Interviewer: The target is a CYTH domain-containing protein from Bacteria, and the binder is a small helical protein of 68 residues.

Target sequence: MSEIETKSIEITNLHEAHPQLRAQDFRSPLIRRLLKVSSYRDGACVLSDSFRPPGAEEPTQRTLTLSWAGLKRDFEQVIKTYQEPVITEFATLGLACILVAKRAGLEITEVTRRGDRADYWLGDRQFLLEVSGQQTGNLEALCEEKAIQLLENPFGKPGYVCVASYDCLGARLWFYQKSGTEA

Starting binder sequence: SAEERRRRMAALEVEEKRTQAQLAKVLAEGAKGGMTAKLRDQQREHNLRLSPIATELLRLRREEEEAQ

Predicted complex (target, then binder):
């Protein structure tokens, strides 16, 4: 168990860590999922994240303070354009951009192909990344479900599962591999 | 005023630290015995408490920088 740290991360710089993605597209959906009772214009939201890197027996529990300065003029249009599950999906991609960079020190580089059992490649195809979010539900169960899916990938590659549950403001970024023991 | 702003920031920082300590206890208990539904509810409650504090501190820090 590790200490809680509250250094703020401003959402507007998502693309800097992931220059091969259109990561800025995930900004408004992410803010939409983080808004609770705070103002639309400037705000912050605190989440709890759990990080488990390769070789770690136990995860590290931390807080993540995300902030934004103003909303884009098209914020309401973006929210009205997409169904709620799509907003949740894009929100969680935005959160994964933050966590993968900040916790794992990795870049999300490209989507995988259909049938690959995970959504993205990390680095120079070193690891896979599976991303999944939900408004409500058991975060631990979602993470386990997606870990099983990722480990069935046809490449035999290890990878990270990034999951979020917005009702509890919780997230995970956990590493998985077949020969490794999950504690 | 700048003095009033600093006093409000200090009060919010105290509340922030107190709530973070409560959250740390919930997370430690979950790591020891598993994250129950009760513990997940407590986690949510503390994070929801912290979010408006973080929002107000962000606003006040920006006002302080603009006044310099």
């Amino acid at each position: 168990m590790s200490e809680i740290e509250t250094k703020s991360i401003e959402i507007t710089n998502l693309h800097e860590a992931h220059p091969q993605l259109r990561a800025q597209d995930f900004r408004s959906p992410l803010i939409r999922r983080l808004l609770k009772v705070s103002s639309y214009r400037d705000g912050a939201c605190v989440l709890s994240d759990s990080f488990r890197p390769p070789g770690a027996e136990e995860p590290t529990q931390r807080t993540l303070t995300l902030s934004w300065a103003g909303l884009k003029r098209d914020f309401e249009q973006v929210i009205k354009t997409y169904q709620e599950p799509v907003i949740t999906e894009f929100a969680t991609l935005g959160l994964a951009c933050i966590l993968v960079a900040k916790r794992a020190g990795l870049e999300i580089t490209e989507v995988t192909r259909r049938g690959d059992r995970a959504d993205y490649w990390l680095g120079d195809r070193q690891f896979l990344l599976e991303v999944s979010g939900q408004q409500t539900g058991n975060l631990e169960a979602l993470c386990e479900e997606k870990a099983i899916q990722l480990l069935e990938n046809p490449f035999g590659k290890p990878g990270y599962v990034c999951v979020a549950s917005y009702d509890c403001l919780g997230a995970r970024l956990w590493f998985y591999q077949k020969s490794g023991t999950e504690a | 005023s700048a003095e009033e702003r600093r006093r409000r920031m200090a009060a919010l920082e105290v509340e922030e630290k107190r709530t973070q300590a409560q959250l740390a206890k919930v997370l430690a208990e979950g790591a020891k015995g598993g994250m129950t539904a009760k513990l997940r509810d407590q986690q949510r409650e503390h994070n929801l408490r912290l979010s408006p504090i973080a929002t107000e501190l962000l606003r006040l820090r920006r006002e302080e920088e603009e006044a310099q």

Everything said here about structure or binding comes from structure prediction, and none of it is measured. The first candidate changes helix 1 of the binder. Should I prioritize L23Y when choosing which binders to make?

Designer: No particular reason; predicted binding is about unchanged, so the starting design remains the best design so far. The binder's L23 only grazes S48 and T63 of the target. In the model, Y23 trades that for a hydrogen bond to S48. A polar group suits a serine, but tyrosine is also a large aromatic side chain, and its bulk may offset what the new bond offers.

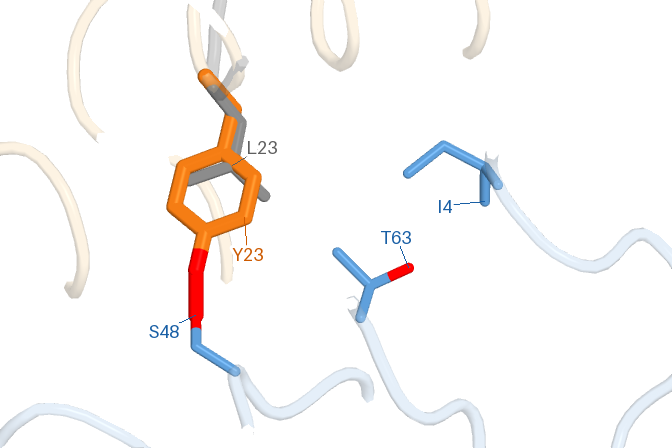
L23Y on the binder, with the old side chain in gray, the new one in orange, and target residues I4, S48 and T63 in blue. Only one of the repeated predictions is pictured each time, with dashes for its possible hydrogen bonds; the description keeps to bonds found in a majority of the models.

Interviewer: The next candidate carries A24G on helix 1 and Q43Y on helix 2. What does the pair do to the strength of the complex?

Designer: It weakens it, and by a large margin in the prediction, so neither substitution is kept. Before the change, A24 makes only slight contact with the target's I4, while Q43 lies against S48 and hydrogen-bonds to it. Afterwards the model gives no dependable position for either new side chain. Tyrosine is much bulkier than glutamine, which may disturb the fit around S48. Glycine also loosens a helix, though, and the two changes can't be separated here.

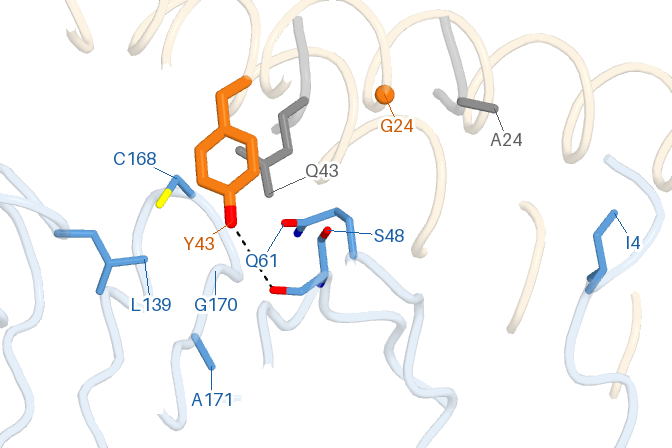
Q43Y and A24G on the binder, shown with target residues including I4, S48, Q61 and C168.

Interviewer: Now E16D on helix 1 together with R44H on helix 2. Would these make the binder better?

Designer: Probably not; it looks worse, and the best design so far stays as it is. E16 has no lasting contact with the target, and aspartate keeps its negative charge. R44 has more to lose: it sits against D167 and C168 in a target loop. Once it is histidine, its placement can't be trusted. Arginine's positive charge suits the acidic D167, and histidine is shorter and often uncharged. That makes R44H the likelier culprit, although no candidate tests it alone.

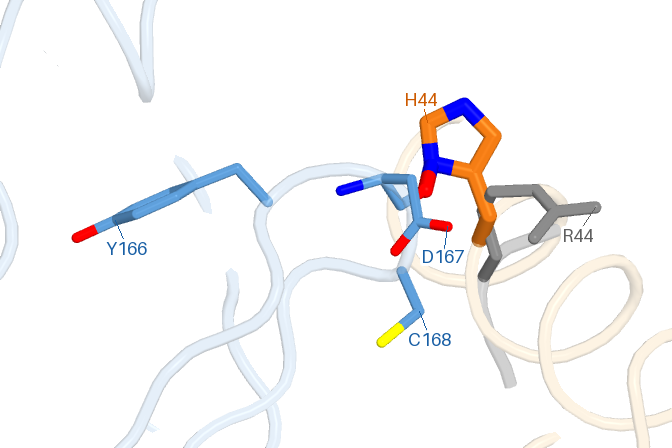
R44H on the binder, beside target residues Y166, D167 and C168.

Interviewer: The following candidate puts N47L and S51D together, both on helix 2. Is it expected to increase the affinity of the binder for the target?

Designer: No; a decrease is expected, and both substitutions are dropped. N47 lies against V46, L47 and L169 of the target and hydrogen-bonds to S48. S51 uses its side chain to hydrogen-bond to the backbone of V46. Leucine can't make a side-chain hydrogen bond, and aspartate brings a negative charge to a largely nonpolar patch. Either could be the reason for the predicted drop. The model places neither replacement reliably, so the blame stays shared.

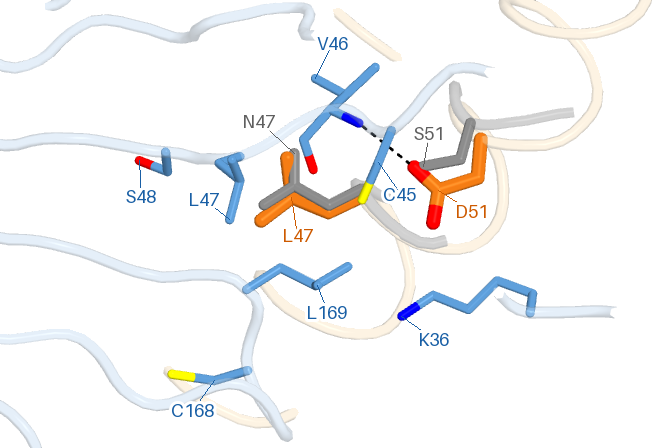
N47L and S51D on the binder, facing target residues including V46, L47, S48 and L169.

Interviewer: Next come L48H and R62N, again both on helix 2. When comparing with the best design so far, does this version have improved binding to the target?

Designer: No, predicted binding has declined, and the earlier design is retained. L48 rests on the target's K36 and L169. R62 forms salt bridges with E10 and D42 and also touches A69. Histidine is more polar than leucine, so it is a weaker partner for L169, and asparagine has no charge to offer the two acids. Both losses are plausible causes, but the new side chains have no settled position and the pair is only seen together.

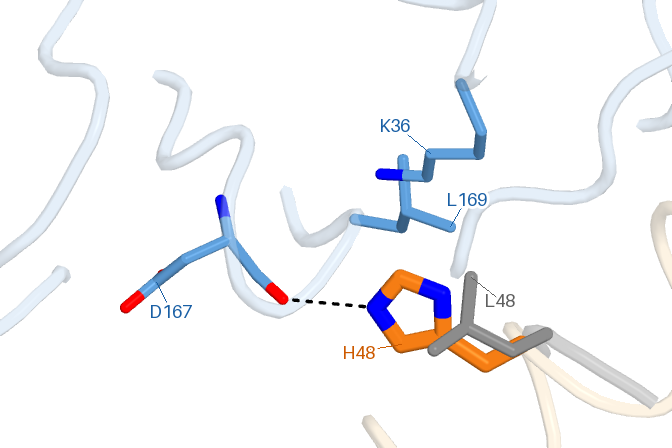
L48H on the binder, near target residues K36, D167 and L169.

Interviewer: Say we engineered P52A into helix 2 of the binder. Gain, loss, or no real change in binding?

Designer: Gain, and a large one by prediction, so A52 is carried forward in a new best design. The contacts don't account for it. P52 merely brushes the target's V37, and A52 has no lasting contact at all. Nearby, S51 now also reaches C45, while N47 loses touch with V46, L48 with L169 and T55 with G43. One possible reason lies inside the binder: alanine is comfortable within a helix, whereas proline tends to disrupt one.

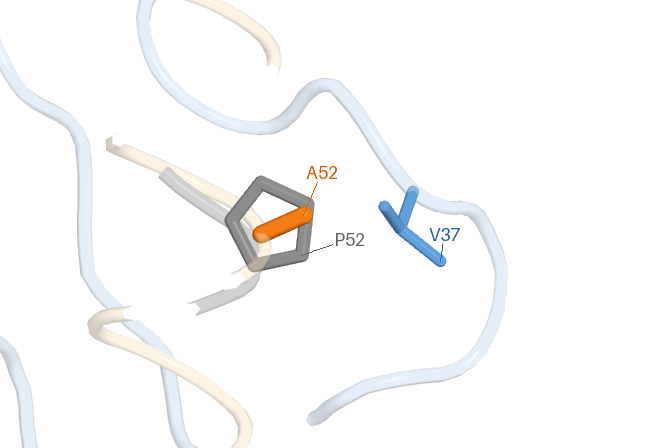
P52A on the binder, next to target residue V37.

Interviewer: Building on that, should I prioritize L50V with S51A, two neighbors on helix 2, when choosing which binders to make?

Designer: No, deprioritize it; binding is predicted to fall a long way, and the design with A52 stands. L50 lies against the target's V46. S51 touches C45 and hydrogen-bonds through its side chain to the backbone of V46. Alanine has no hydroxyl group, so that hydrogen bond can't survive, and valine is smaller than leucine. Both changes take something from the area around V46. How much each one costs is unknown, and the modelled positions of the new side chains are unreliable.

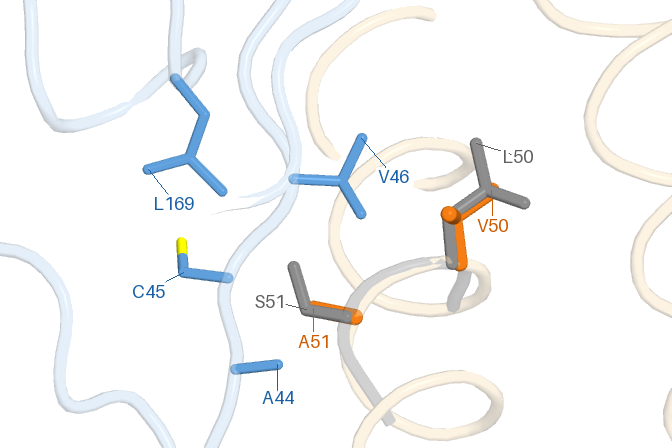
S51A and L50V, laid onto the earlier design's pose, with target residues A44, C45, V46 and L169.

Interviewer: What does the combination of R44K and T55I do to the strength of the complex?

Designer: It weakens it, according to the prediction, and neither substitution is kept. K44 still lies against D167 and C168, as R44 does. At position 55 the character of the contact changes: T55 hydrogen-bonds to the backbone of A44 on the target, while I55 simply sits against A44. Elsewhere L48 regains L169, but N47 loses a hydrogen bond to the backbone of C168. Losing polar contacts may matter here, though the pairing prevents a firm verdict on either position.

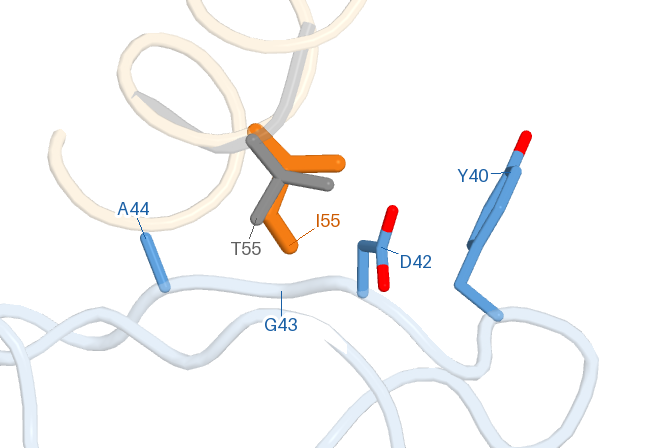
T55I on the binder, close to target residues Y40, D42, G43 and A44.

Interviewer: Back to helix 1, and a position already seen. Would L23N make the binder better?

Designer: Probably, yes; predicted binding improves plainly, and N23 joins A52 in the best design so far. L23 barely meets S48 and T63, while N23 hydrogen-bonds to S48. Tyrosine makes the same kind of bond in the original design without a predicted benefit. Asparagine may do better because it is polar without the bulk, though the two are judged against different backgrounds. Around it, N47 regains V46 and L48 regains L169. On the debit side, N47 gives up its hydrogen bond to the backbone of C168, and R62 comes close to the like-charged R41 of the target.

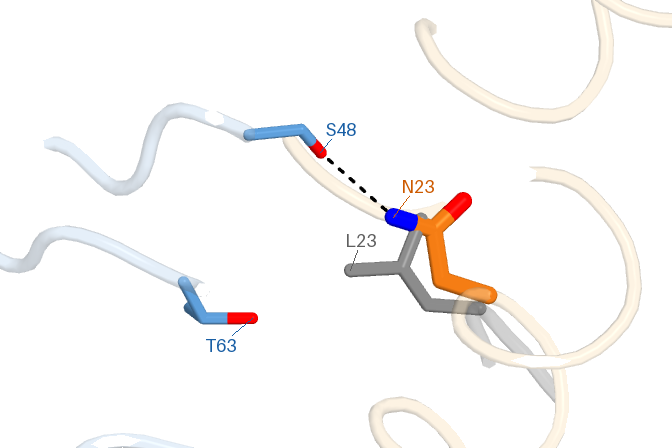
L23N on the binder, with target residues S48 and T63.

Interviewer: Is A54V, on helix 2, expected to increase the affinity of the binder for the target?

Designer: No; a decrease is expected, so A54 remains. This is a single substitution, which makes it easier to read. A54 is only lightly in touch with A44, V46 and T65, and V54 settles more firmly on A44. T55 also gains G43, and R62 gains R41. Against that, R44 comes off D167, and N47 loses a hydrogen bond to the backbone of L169. Perhaps the larger side chain needs room that this close spot lacks, so its own extra contact comes at its neighbors' expense.

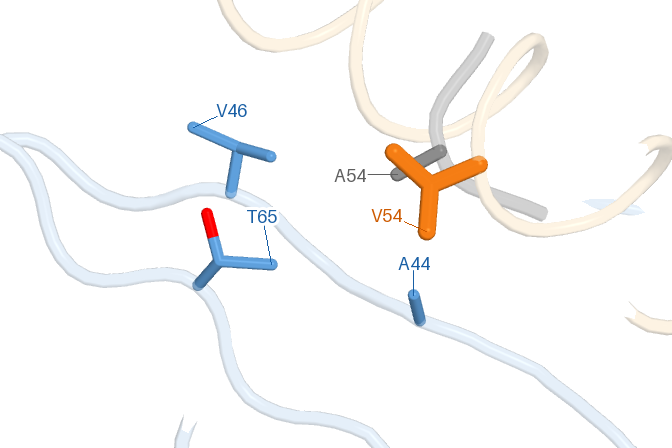
A54V on the binder, near target residues A44, V46 and T65.

Interviewer: When comparing with the best design so far, does the L50F version have improved binding to the target?

Designer: No, predicted binding has declined sharply, and L50 stays. The contact list alone doesn't explain this. F50 still lies against V46, L27 gains S2, R40 gains a salt bridge with E140, and T55 gains G43. The only listed loss is N47's hydrogen bond to the backbone of L169. Phenylalanine is bulkier than leucine and has a flat aromatic ring, so a poorer fit against V46 is a reasonable guess. It is also a reminder that more contacts don't guarantee a better prediction.

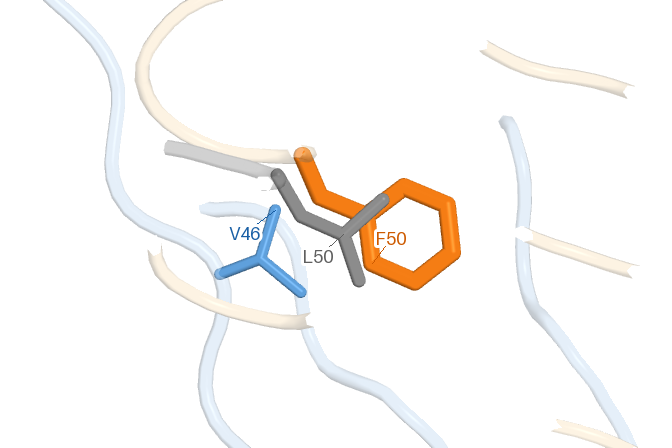
L50F on the binder, against target residue V46.

Interviewer: The same position, with a charge this time. Say we engineered L50D into the binder. Gain, loss, or no real change in binding?

Designer: Loss, and again a large one by prediction; L50 is kept. D50 still touches V46, and R62 even moves out of its uneasy closeness to R41. The likely trouble is the chemistry of the contact: aspartate's negative charge gets nothing back from valine's nonpolar side chain, whereas leucine suits it well.

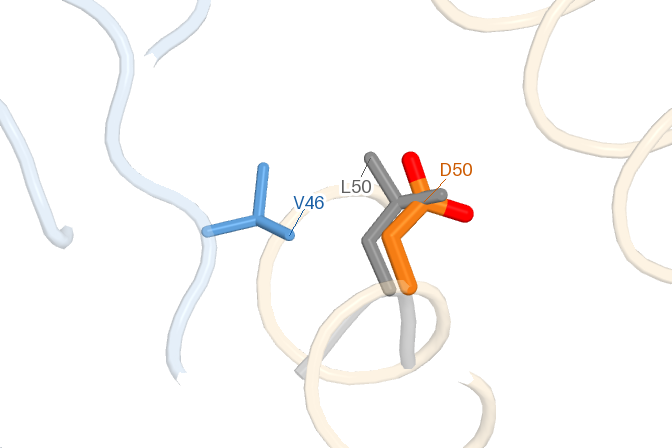
L50D on the binder, against target residue V46.

Interviewer: Should I prioritize Q20W on helix 1 with S51F on helix 2 when choosing which binders to make?

Designer: No, deprioritize it; binding is predicted to fall far, and both substitutions are left out. In the current design Q20 has no lasting contact with the target. S51 does, touching C45 and hydrogen-bonding to the backbone of V46. Phenylalanine can't replace that side-chain hydrogen bond and is much larger than serine, which offers a sensible explanation. Tryptophan at position 20 is a big change too, and neither newcomer is placed with any certainty, so its share can't be ruled out.

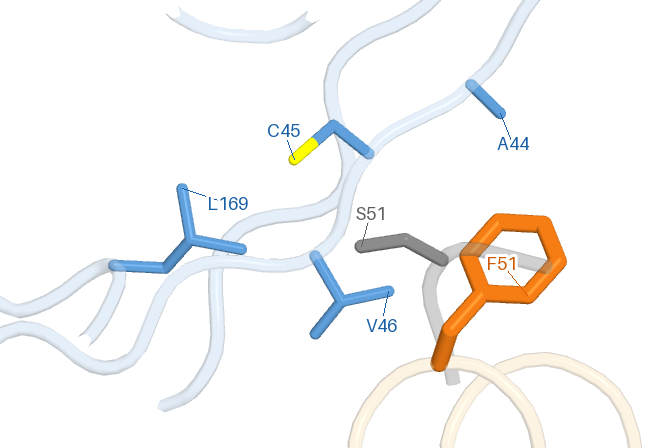
S51F on the binder, with target residues A44, C45, V46 and L169.

Interviewer: What does K32R on helix 1, paired with T55V on helix 2, do to the strength of the complex?

Designer: It strengthens it, plainly, in the prediction, and both R32 and V55 go into the new best design. Position 32 has no lasting contact with the target before or after, and the positive charge is retained. At position 55, threonine's hydrogen bond to the backbone of A44 gives way to nonpolar contact with V37 and A44. L58 loses G43 along the way. Valine's match with those nonpolar neighbors is the more visible candidate for the gain, but K32R is never tested separately.

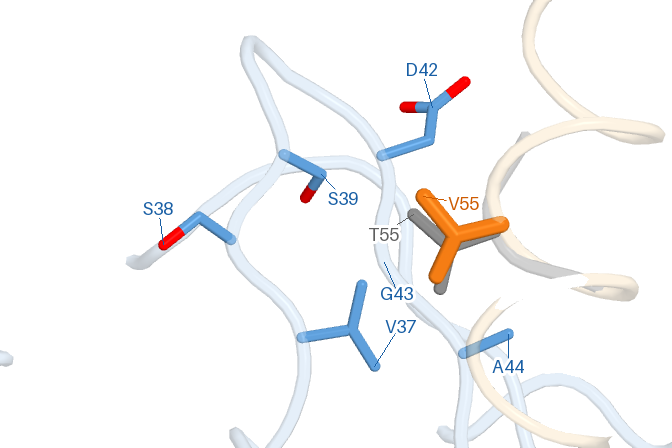
T55V on the binder, beside target residues including V37, D42, G43 and A44.

Interviewer: Would A24V on helix 1 and L50I on helix 2 make the binder better?

Designer: Probably not; it looks much worse, and the best design so far is unchanged. V24 picks up I4 on the target, I50 keeps its contact with V46, and L27 gains Q61. The listed loss is R44's salt bridge with D167, which removes a favorable pairing of opposite charges. That may contribute, but it hardly seems enough for so large a predicted drop. Isoleucine is as nonpolar as leucine but branches differently, so shape may matter at position 50. The accompanying A24V leaves that open.

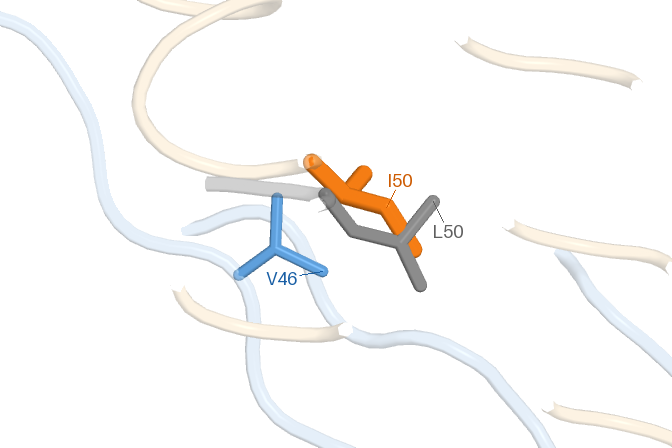
L50I on the binder, against target residue V46.

Interviewer: Two positions on helix 2 return with different replacements. Is L48S with R62K expected to increase the affinity of the binder for the target?

Designer: No; a decrease is expected, and a large one, so L48 and R62 both stay. S48 on the binder only skims K36 and L169, where L48 rests firmly on them. K62 keeps the salt bridge with D42 and is no longer crowded by R41. L58 gains G43, but V55 loses V37. Serine is small and polar, a poor substitute for leucine against L169, so L48S looks like the costlier half. That remains an inference, because the two arrive together.

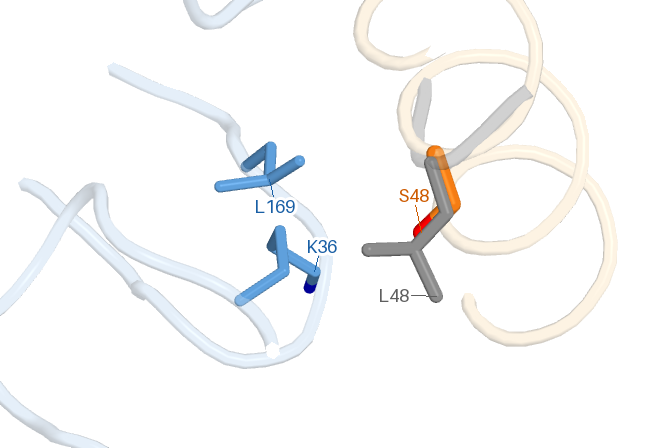
L48S on the binder, near target residues K36 and L169.

Interviewer: When comparing with the best design so far, does the A52M version have improved binding to the target?

Designer: No, predicted binding is on a par, and A52 is kept. In the current design A52 touches V37, and M52 does too. A24 also gains I4. Methionine is larger but still nonpolar, so it seems to be tolerated beside V37 without adding anything the prediction rewards.

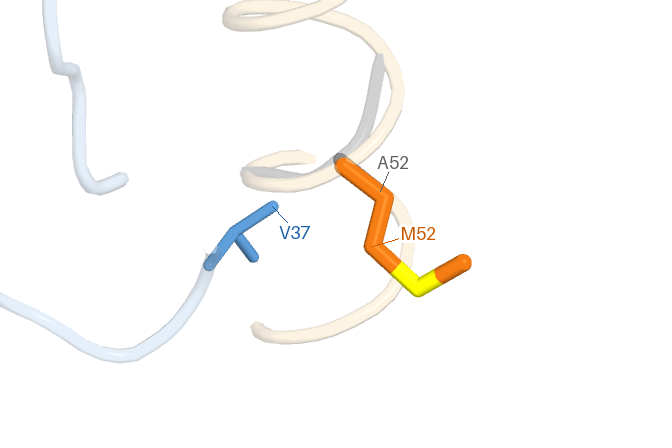
A52M on the binder, next to target residue V37.

Interviewer: Say we engineered Q43K and S51N into helix 2 of the binder. Gain, loss, or no real change in binding?

Designer: Loss, and a large one by prediction; neither is carried forward. Q43 now lies against C168, and S51 still touches C45 and hydrogen-bonds to the backbone of V46. The model gives neither replacement a trustworthy position. Asparagine is polar like serine but bigger, so size may be the problem at 51. Lysine adds a positive charge at 43, and its part in the drop can't be told apart.

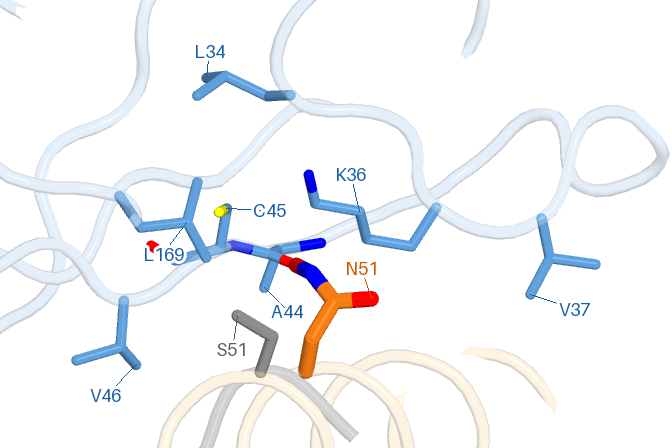
S51N on the binder, with target residues including V37, C45, V46 and L169.

Interviewer: So which design ends up on top?

Designer: The one carrying P52A, L23N, K32R and T55V. It is predicted to bind far better than the starting design, and its modelled interface is a confident one.

Final binder sequence: SAEERRRRMAALEVEEKRTQAQNAKVLAEGARGGMTAKLRDQQREHNLRLSAIAVELLRLRREEEEAQ

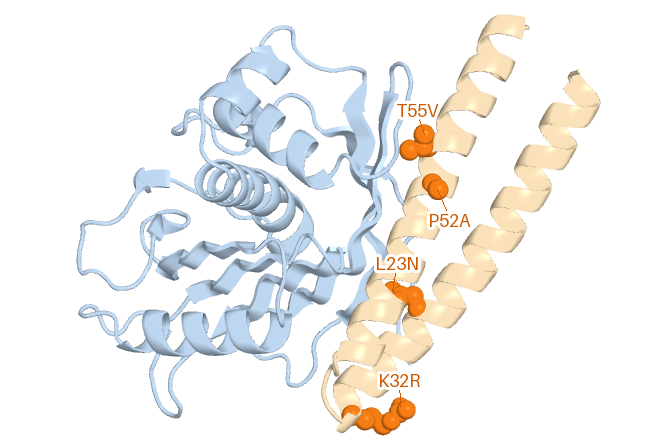
The whole final complex, with the target in pale blue, the binder in pale orange, and the side chains that differ from the start as orange spheres.

Interviewer: What does this target want from a binder?

Designer: The predictions favor a helix 2 that lays a mostly nonpolar face along the target's strand from D42 to S48 and the nearby K36, V37 and L169. Position 50 is the clearest case. Leucine against V46 is favored, and phenylalanine and aspartate each fail alone. Valine and isoleucine also fail, but only in company. At 48, leucine suits K36 and L169, and the polar replacements appear only in losing pairs.

Position 51 favors a small side chain that can hydrogen-bond to the backbone of V46. Aspartate, alanine, phenylalanine and asparagine all sit in losing pairs, so serine looks valuable, though it is never isolated. N47 combines nonpolar contact with a hydrogen bond to S48, and its one replacement, leucine, also comes in a losing pair.

Small or modest side chains are favored along the rest of that face. Alanine beats proline at 52, and methionine merely equals it. Alanine beats valine at 54. At 55 valine is in the final design, but its gain is shared with K32R, and isoleucine loses alongside R44K.

Around the edges, polarity and charge pay. Asparagine at 23 hydrogen-bonds to S48, and tyrosine there brings no gain. Arginine at 44 pairs with D167, and arginine at 62 pairs with D42 despite the nearby R41. Glutamine at 43 is best left alone, with the caution that tyrosine and lysine are only seen alongside other changes.

What the predictions advise against is bulk or charge pressed against V46, a proline at 52, and judging a substitution by added contacts alone.